Our target was diaminopimelate epimerase from Spirochaetota.

Here is its sequence: MGNLMMKFKVEEIHLASRIGSGTLDVLGTPALIGFMEKTASSYAKTLVSQEKTTVGTKIEMEHLKPSKLDDEIEIEIFPENINDKTMFFKITAYCHSEIVGKASHTRAVIDILKFKEKNNLF

And here is the minibinder we started from: SEEEEEFEEEFGMDPEIAIRMGLNFFEELMEERDPDESDEEFEERIEEEFRKQFSDPQADFMLRQLKKRLGQ

Predicted starting complex, target first:
């Protein structure tokens, strides 16, 4: 059993028709991925020192059921293999207590200043 | 603490992680604070934003922990 971590309201900006990922007024798959990664990123930040953060490197997600405007999405994450370089998560999304999505997600631990210097992100 | 142990038993979540998530979320809200906002208006918005982002029991725990740290 995992932990219920964060919830998100489906707003117009999240609809597939608004994102351009589909034609219907349903929660777009990219937006659901965004909720999942926001949750994983927020959790991962608690596990690293102040000078570090994490960046997403992979996500595989199955979007199993549609959600509508004003629906509430609840994201549950399950940390699996956490070390000083990488973090792995299983993620489940719920809407009205039903599973609407599942994902596997990988994040890399980085030093913020070194990453900015290497990639010219000043 | 007894409160942290109760949280972990009810939610299966490490209370230190929840506390850190709450502190980080609070810092986000501080960075985005409207300069015209009074302290009272900001406190109301903090409560509102926590309840949007976290379940009510999680928000209750996080806000209590936040108040303890700010009061010291």

Every structure and binding outcome I describe was predicted by computation, and none was measured.

## Candidate 1: I17L+K52A+S55D

Let's begin with I17L+K52A+S55D, for which predicted affinity fell. In the binder's second helix, I17 had rested against target Y43 and L47, whereas leucine reached only Y43. Binder position 52 grazed target K7 before and after, and the new loop residue D55 sat near target E74. Repulsion between those acids may have hurt, but the substitutions came together, so we can't single one out. The starting design remained the parent, our best so far.

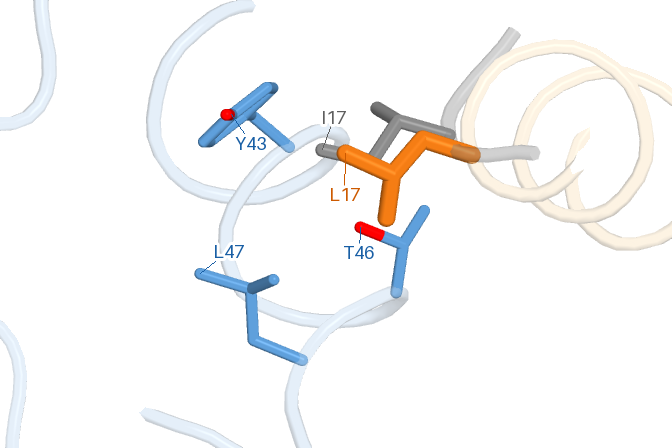
The I17L site, with the old side chain in gray, the new one in orange, and target Y43, T46 and L47 in blue. Throughout, dashed lines are the polar contacts of just the one model drawn; the text counts only contacts that most of the models share.

## Candidate 2: R20F+F54W

With R20F+F54W, predicted affinity also fell. Binder R20, in helix 2, had leaned on target T46 and hydrogen-bonded to its backbone. Phenylalanine kept the packing but had no donor for that bond. In the binder's loop, W54 retained the contact with target M6 and added L4. The lost bond may have outweighed the extra packing, though neither substitution was tested alone.

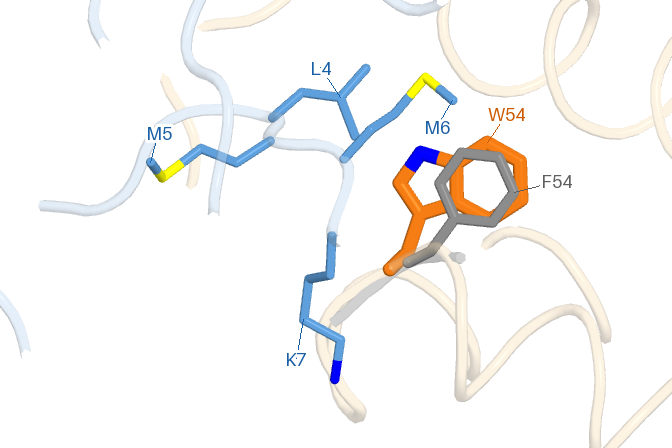
F54W beside target L4, M5, M6 and K7.

## Candidate 3: M13I

The single substitution M13I left predicted affinity about level. This binder loop residue still touched target N3, but lost its packing on target M5, and both it and its neighbor G12 gave up their backbone hydrogen bonds to N3. Meanwhile, binder M21 picked up target S42. I'd infer that those loop contacts contributed little. The parent stayed as it was.

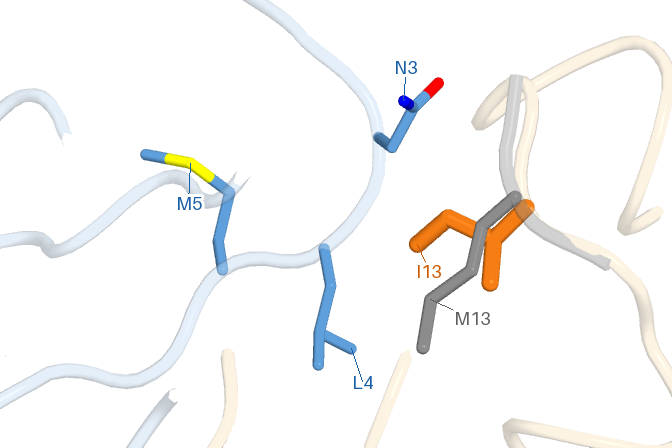
M13I with target N3, L4 and M5.

## Candidate 4: Q53E+F54Q+Q58W

Next came Q53E+F54Q+Q58W, and predicted affinity fell steeply. In the parent, Q53 and F54 lay against M6 on a target strand, Q53 hydrogen-bonded to the backbone of target K7, and Q58, in helix 4, bonded to the backbone of target L4. The candidate could not be placed reliably on the target, so we have no new contacts to read. Changing charge, polarity and bulk together plausibly disrupted the hold on that strand.

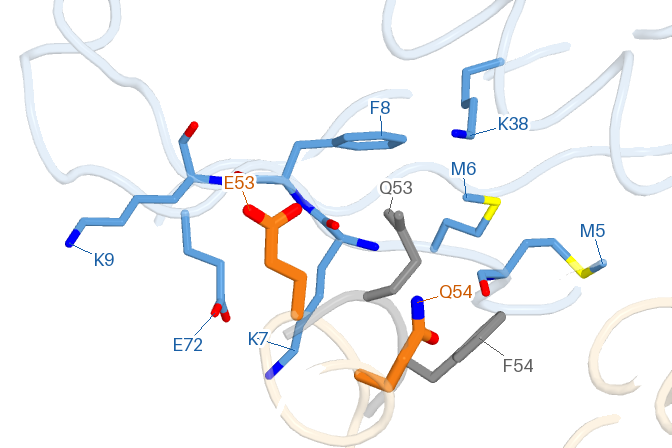
Q53E and F54Q laid onto the parent's pose, with target residues including M6, K7 and F8.

## Candidate 5: I17L+A18Y+K52A

For I17L+A18Y+K52A, predicted affinity rose. Binder A18, in helix 2, had made no lasting contact, but tyrosine reached across, set its ring against target L4 and hydrogen-bonded to the backbone of target M5. Binder L17 lay on target Y43 and T46, while binder M21 traded target M5 and M6 for L4 and S42.

Notice that candidate 1 also carried I17L+K52A. That points toward the tyrosine, although the absence of S55D could have mattered too. This became the parent, with all three substitutions.

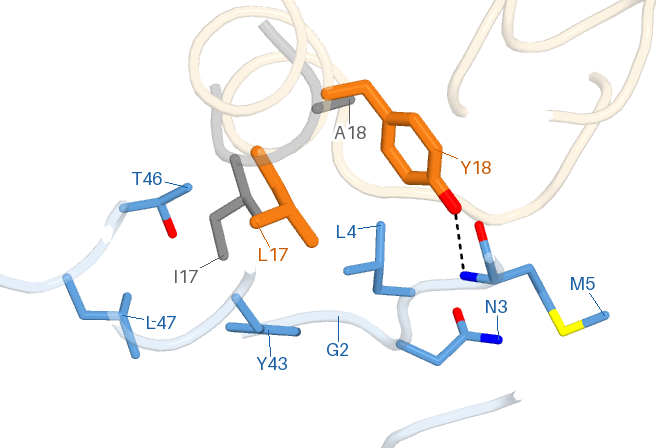
I17L and A18Y among target residues including L4, M5, Y43 and T46.

## Candidate 6: L17W

When L17W was made in the new parent, predicted affinity fell a long way. Leucine had fitted against Y43 and T46 on the target's helix, and with tryptophan no dependable binding arrangement emerged. Both side chains are hydrophobic, so the likely trouble was the size and rigidity of the indole ring.

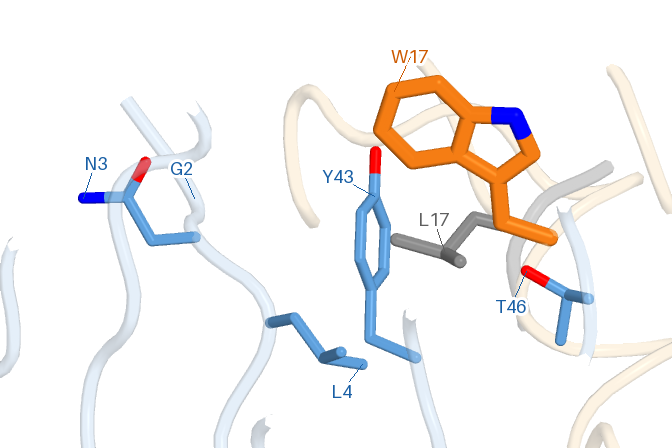
L17W with target residues including L4, Y43 and T46.

## Candidate 7: N24H

Predicted affinity held roughly steady with N24H. The asparagine, in binder helix 2, had only brushed target K45 and T46. Histidine settled against target S42 and K45, while binder L17 lost touch with target T46. Perhaps gain and loss cancelled, or perhaps neither mattered much. The parent kept N24.

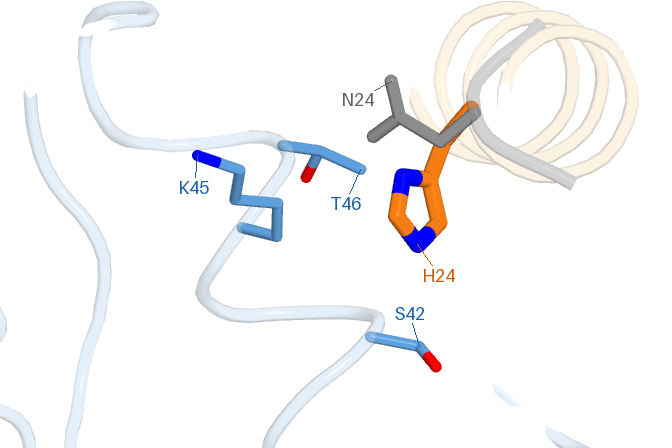
N24H alongside target S42, K45 and T46.

## Candidate 8: Y18M+A52E

The pair Y18M+A52E brought a fall in predicted affinity. Methionine at binder position 18 scarcely reached target L4, where the tyrosine had packed, and the hydrogen bond to the backbone of target M5 was gone. Binder position 52, in helix 3, only skimmed target K7 as either alanine or glutamate. Losing tyrosine seemed the likelier cause, though the added charge could have contributed.

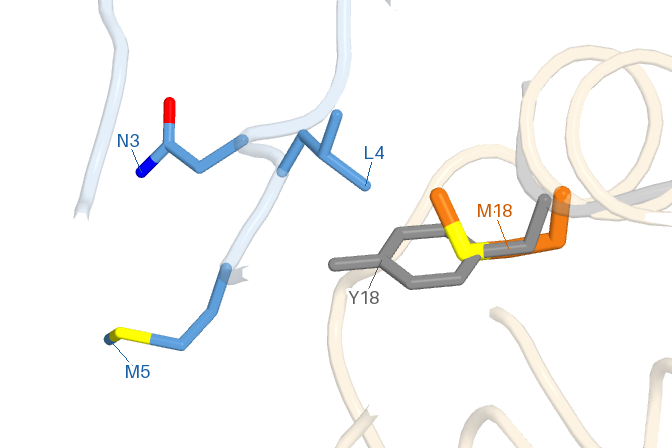
Y18M near target N3, L4 and M5.

## Candidate 9: E28D+R51K

E28D+R51K preserved both charges, and predicted affinity fell. Binder position 51, in helix 3, kept its hydrogen bond to target K7, as you'd expect of a bond made through the backbone. In helix 2, however, binder E28 had formed a salt bridge with target K38, and aspartate made no stable contact. Being a methylene shorter, it probably couldn't reach, although a cost from R51K wasn't excluded.

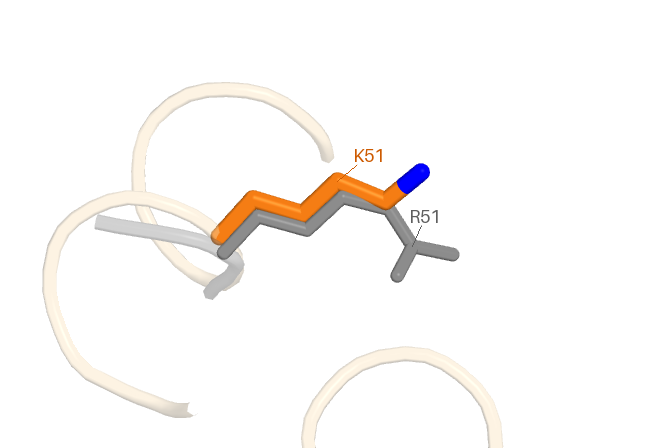
R51K, with no target residue near enough to be drawn.

## Candidate 10: Y18F

Now consider Y18F, where predicted affinity fell sharply. Removing just the hydroxyl abolished the hydrogen bond to the backbone of target M5. The ring packed against M5 instead of target L4, and binder L17 lost target T46. This substitution stood alone, so the hydroxyl clearly mattered in the model, probably by both bonding and positioning the ring. The contacts didn't explain why this cost more than the methionine-bearing candidate 8.

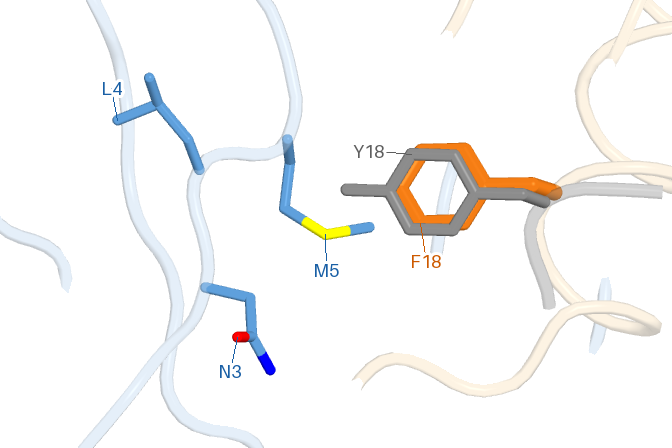
Y18F next to target N3, L4 and M5.

## Candidate 11: E49K+S55D

With E49K+S55D, predicted affinity rose, and both substitutions passed into the parent. Binder S55 had hardly met target K7, but aspartate formed a salt bridge with it, despite lying near target E72 and E74. Binder position 49, in helix 3, had no persistent contact before or after, though swapping acid for base might have eased repulsion at a distance.

Remember that S55D also appeared in candidate 1, without that bridge. Its value apparently depended on its surroundings, so the credit here belongs to the pair.

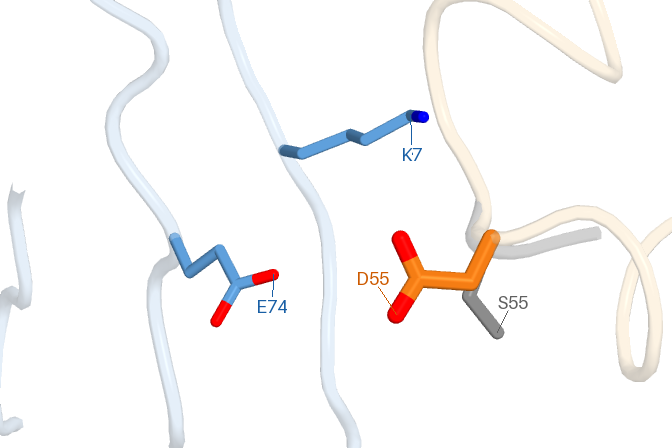
S55D with target K7 and E74.

## Candidate 12: L17Y+A52E+Q53E

A large fall in predicted affinity followed L17Y+A52E+Q53E. The parent had L17 against target Y43 and T46, and Q53 against target M6 and K7, but the candidate's placement was too uncertain to compare contacts. A bulky ring at binder position 17 would echo the tryptophan result. The added acids might also have been unwelcome near the target's own, and we can't separate those possibilities.

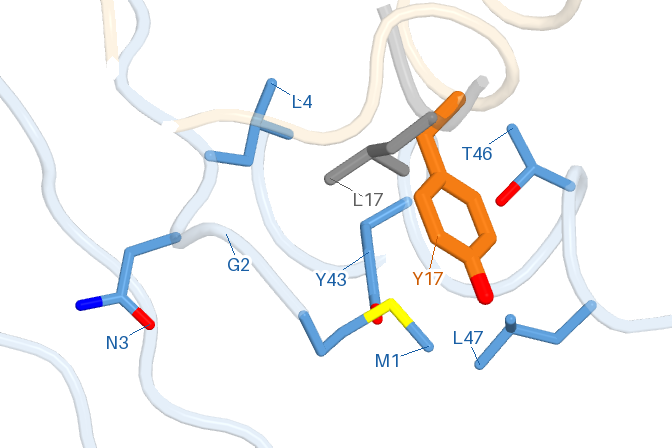
L17Y amid target residues including L4, Y43, T46 and L47.

## Candidate 13: R20K

After R20K, predicted affinity was essentially unchanged. Lysine kept the packing against target T46 but dropped arginine's hydrogen bond to its backbone. That bond therefore looked dispensable, at least with a long, positive side chain in place, which weakens our earlier explanation for candidate 2. The parent retained R20.

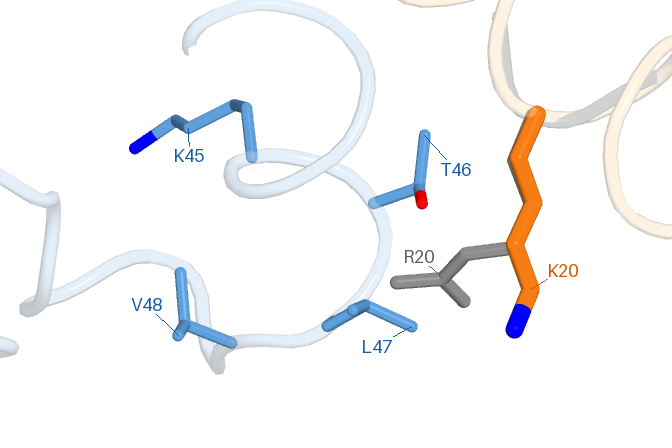
R20K beside target K45, T46, L47 and V48.

## Candidate 14: M21L+Q53T+F54Y

Predicted affinity fell with M21L+Q53T+F54Y. The packing partners were preserved: binder L21 met target L4, S42 and T46, and binder T53 and Y54 met target M6. Threonine also kept the backbone-to-backbone bond with target K7, but lost the one glutamine's longer side chain had made there. Elsewhere, binder Y18 lost its bond to target M5. Those missing hydrogen bonds offered a reasonable explanation, without identifying which substitution was responsible.

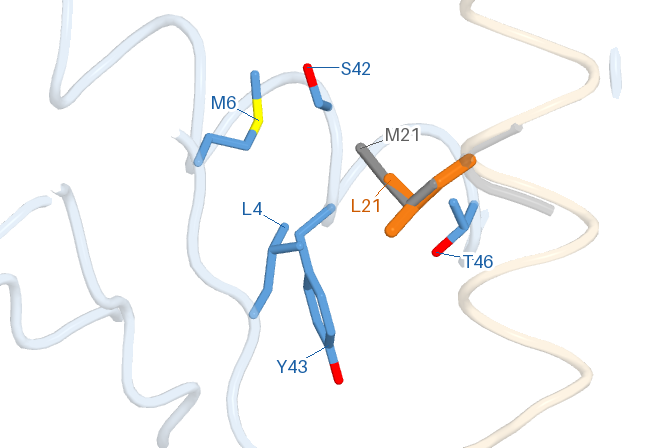
M21L with target L4, M6, S42, Y43 and T46.

## Candidate 15: L17I

L17I restored the starting residue, and predicted affinity fell heavily. Isoleucine held on to target Y43 but not T46, and the neighboring binder Y18 lost its hydrogen bond to target M5. New bonds from binder G12 to target G2 and from binder R20 to target V48 did not compensate. Isoleucine branches closer to the backbone than leucine, and I suspect that shape changed how the helix sat, and the tyrosine with it.

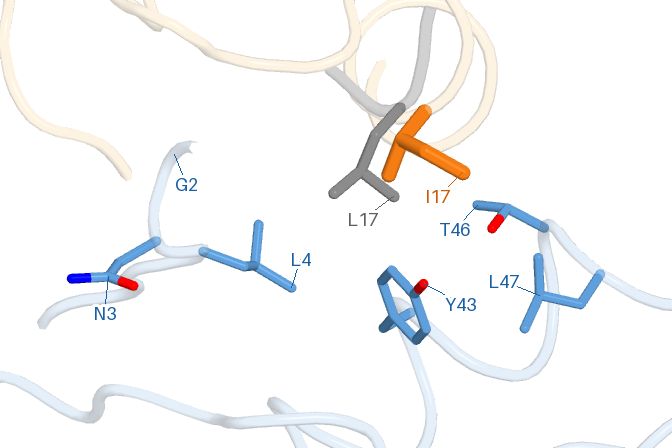
L17I among target residues including G2, L4, Y43 and T46.

## Candidate 16: M21A

Then came M21A, for which predicted affinity rose. Methionine, in binder helix 2, had lain against target L4, S42 and T46, whereas alanine only grazed T46. Binder L17, a helical turn away, now reached target L4 as well as Y43 and T46. Removing a long, flexible side chain may have relieved crowding and let leucine settle in, even though position 21 itself touched less. This candidate became the parent.

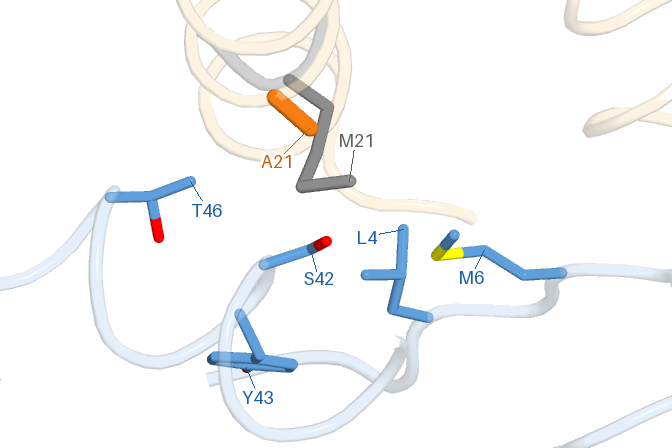
M21A near target L4, M6, S42, Y43 and T46.

## Candidate 17: M13A+E28Q

For M13A+E28Q, the result was a fall in predicted affinity. Binder M13 had only brushed target N3 and M5, so alanine had little contact to lose. Glutamine at binder position 28 kept glutamate's length without its charge, and the salt bridge to target K38 disappeared. Together with candidate 9, this suggested a need for both reach and charge, although position 28 was never changed alone.

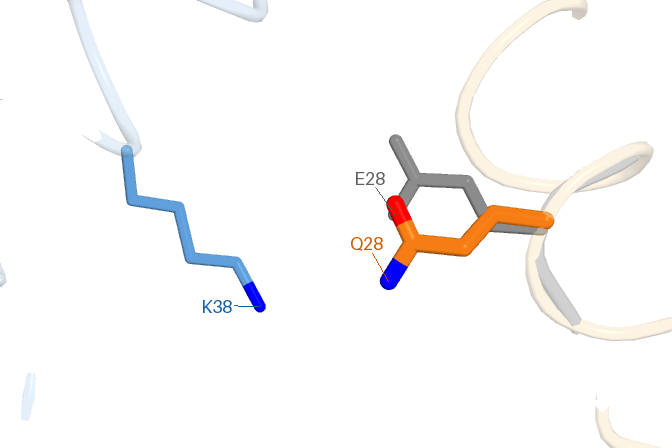
E28Q and target K38.

## Candidate 18: L17I+E27P+A52Q

With L17I+E27P+A52Q, predicted affinity fell far below the parent's, and no trustworthy complex emerged. In the parent, L17 had contacted target L4, Y43 and T46, while binder E27 and A52 had little or no contact. Isoleucine had already been costly alone, and proline, which lacks a backbone amide hydrogen, could have distorted helix 2 right beside binder E28. Either or both may have been responsible.

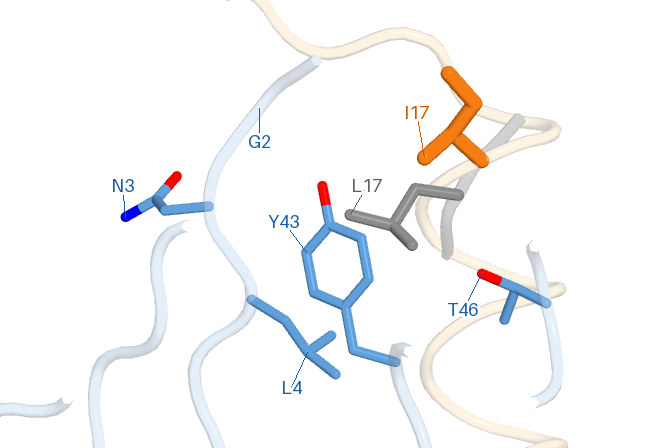
L17I laid onto the parent's pose, with target residues including L4, Y43 and T46.

## What the predictions favored

The best design overall was candidate 16, carrying I17L+A18Y+M21A+E49K+K52A+S55D, and its predicted affinity had risen far above that of the start.

Here is its sequence: SEEEEEFEEEFGMDPELYIRAGLNFFEELMEERDPDESDEEFEERIEEKFRAQFDDPQADFMLRQLKKRLGQ

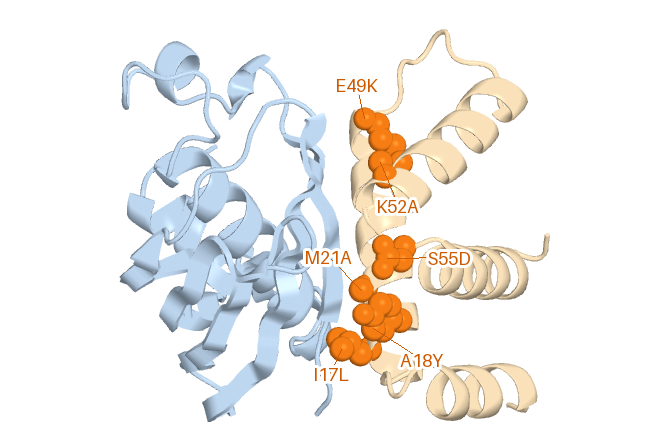
The whole final complex, with the target in pale blue, the binder in pale orange, and side chains that differ from the start as orange spheres.

So what did this target want? The predictions favored a binder helix spanning the target's strand at L4 and M5 and its helix at Y43 and T46. Single substitutions gave the firmest evidence: leucine at binder position 17 for hydrophobic fit, tyrosine at 18 for a hydrogen bond to the target backbone, and a small alanine at 21, apparently to leave room. Binder position 20 accepted arginine or lysine against target T46.

The remaining preferences came from combined substitutions and were less certain. They included glutamate at binder position 28 to reach target K38, glutamine at 53 to bond with the backbone of target K7, and phenylalanine at 54 against target M6. Binder R51 also held target K7 through its backbone, and binder D55, favored alongside K49, added a salt bridge there despite the nearby target acids.

As for what to avoid in the binder, the predictions argued against isoleucine or a large aromatic at 17 and against removing the hydroxyl at 18. More tentatively, they disfavored shortening or neutralizing E28, replacing Q53 and F54 together, and putting proline into helix 2.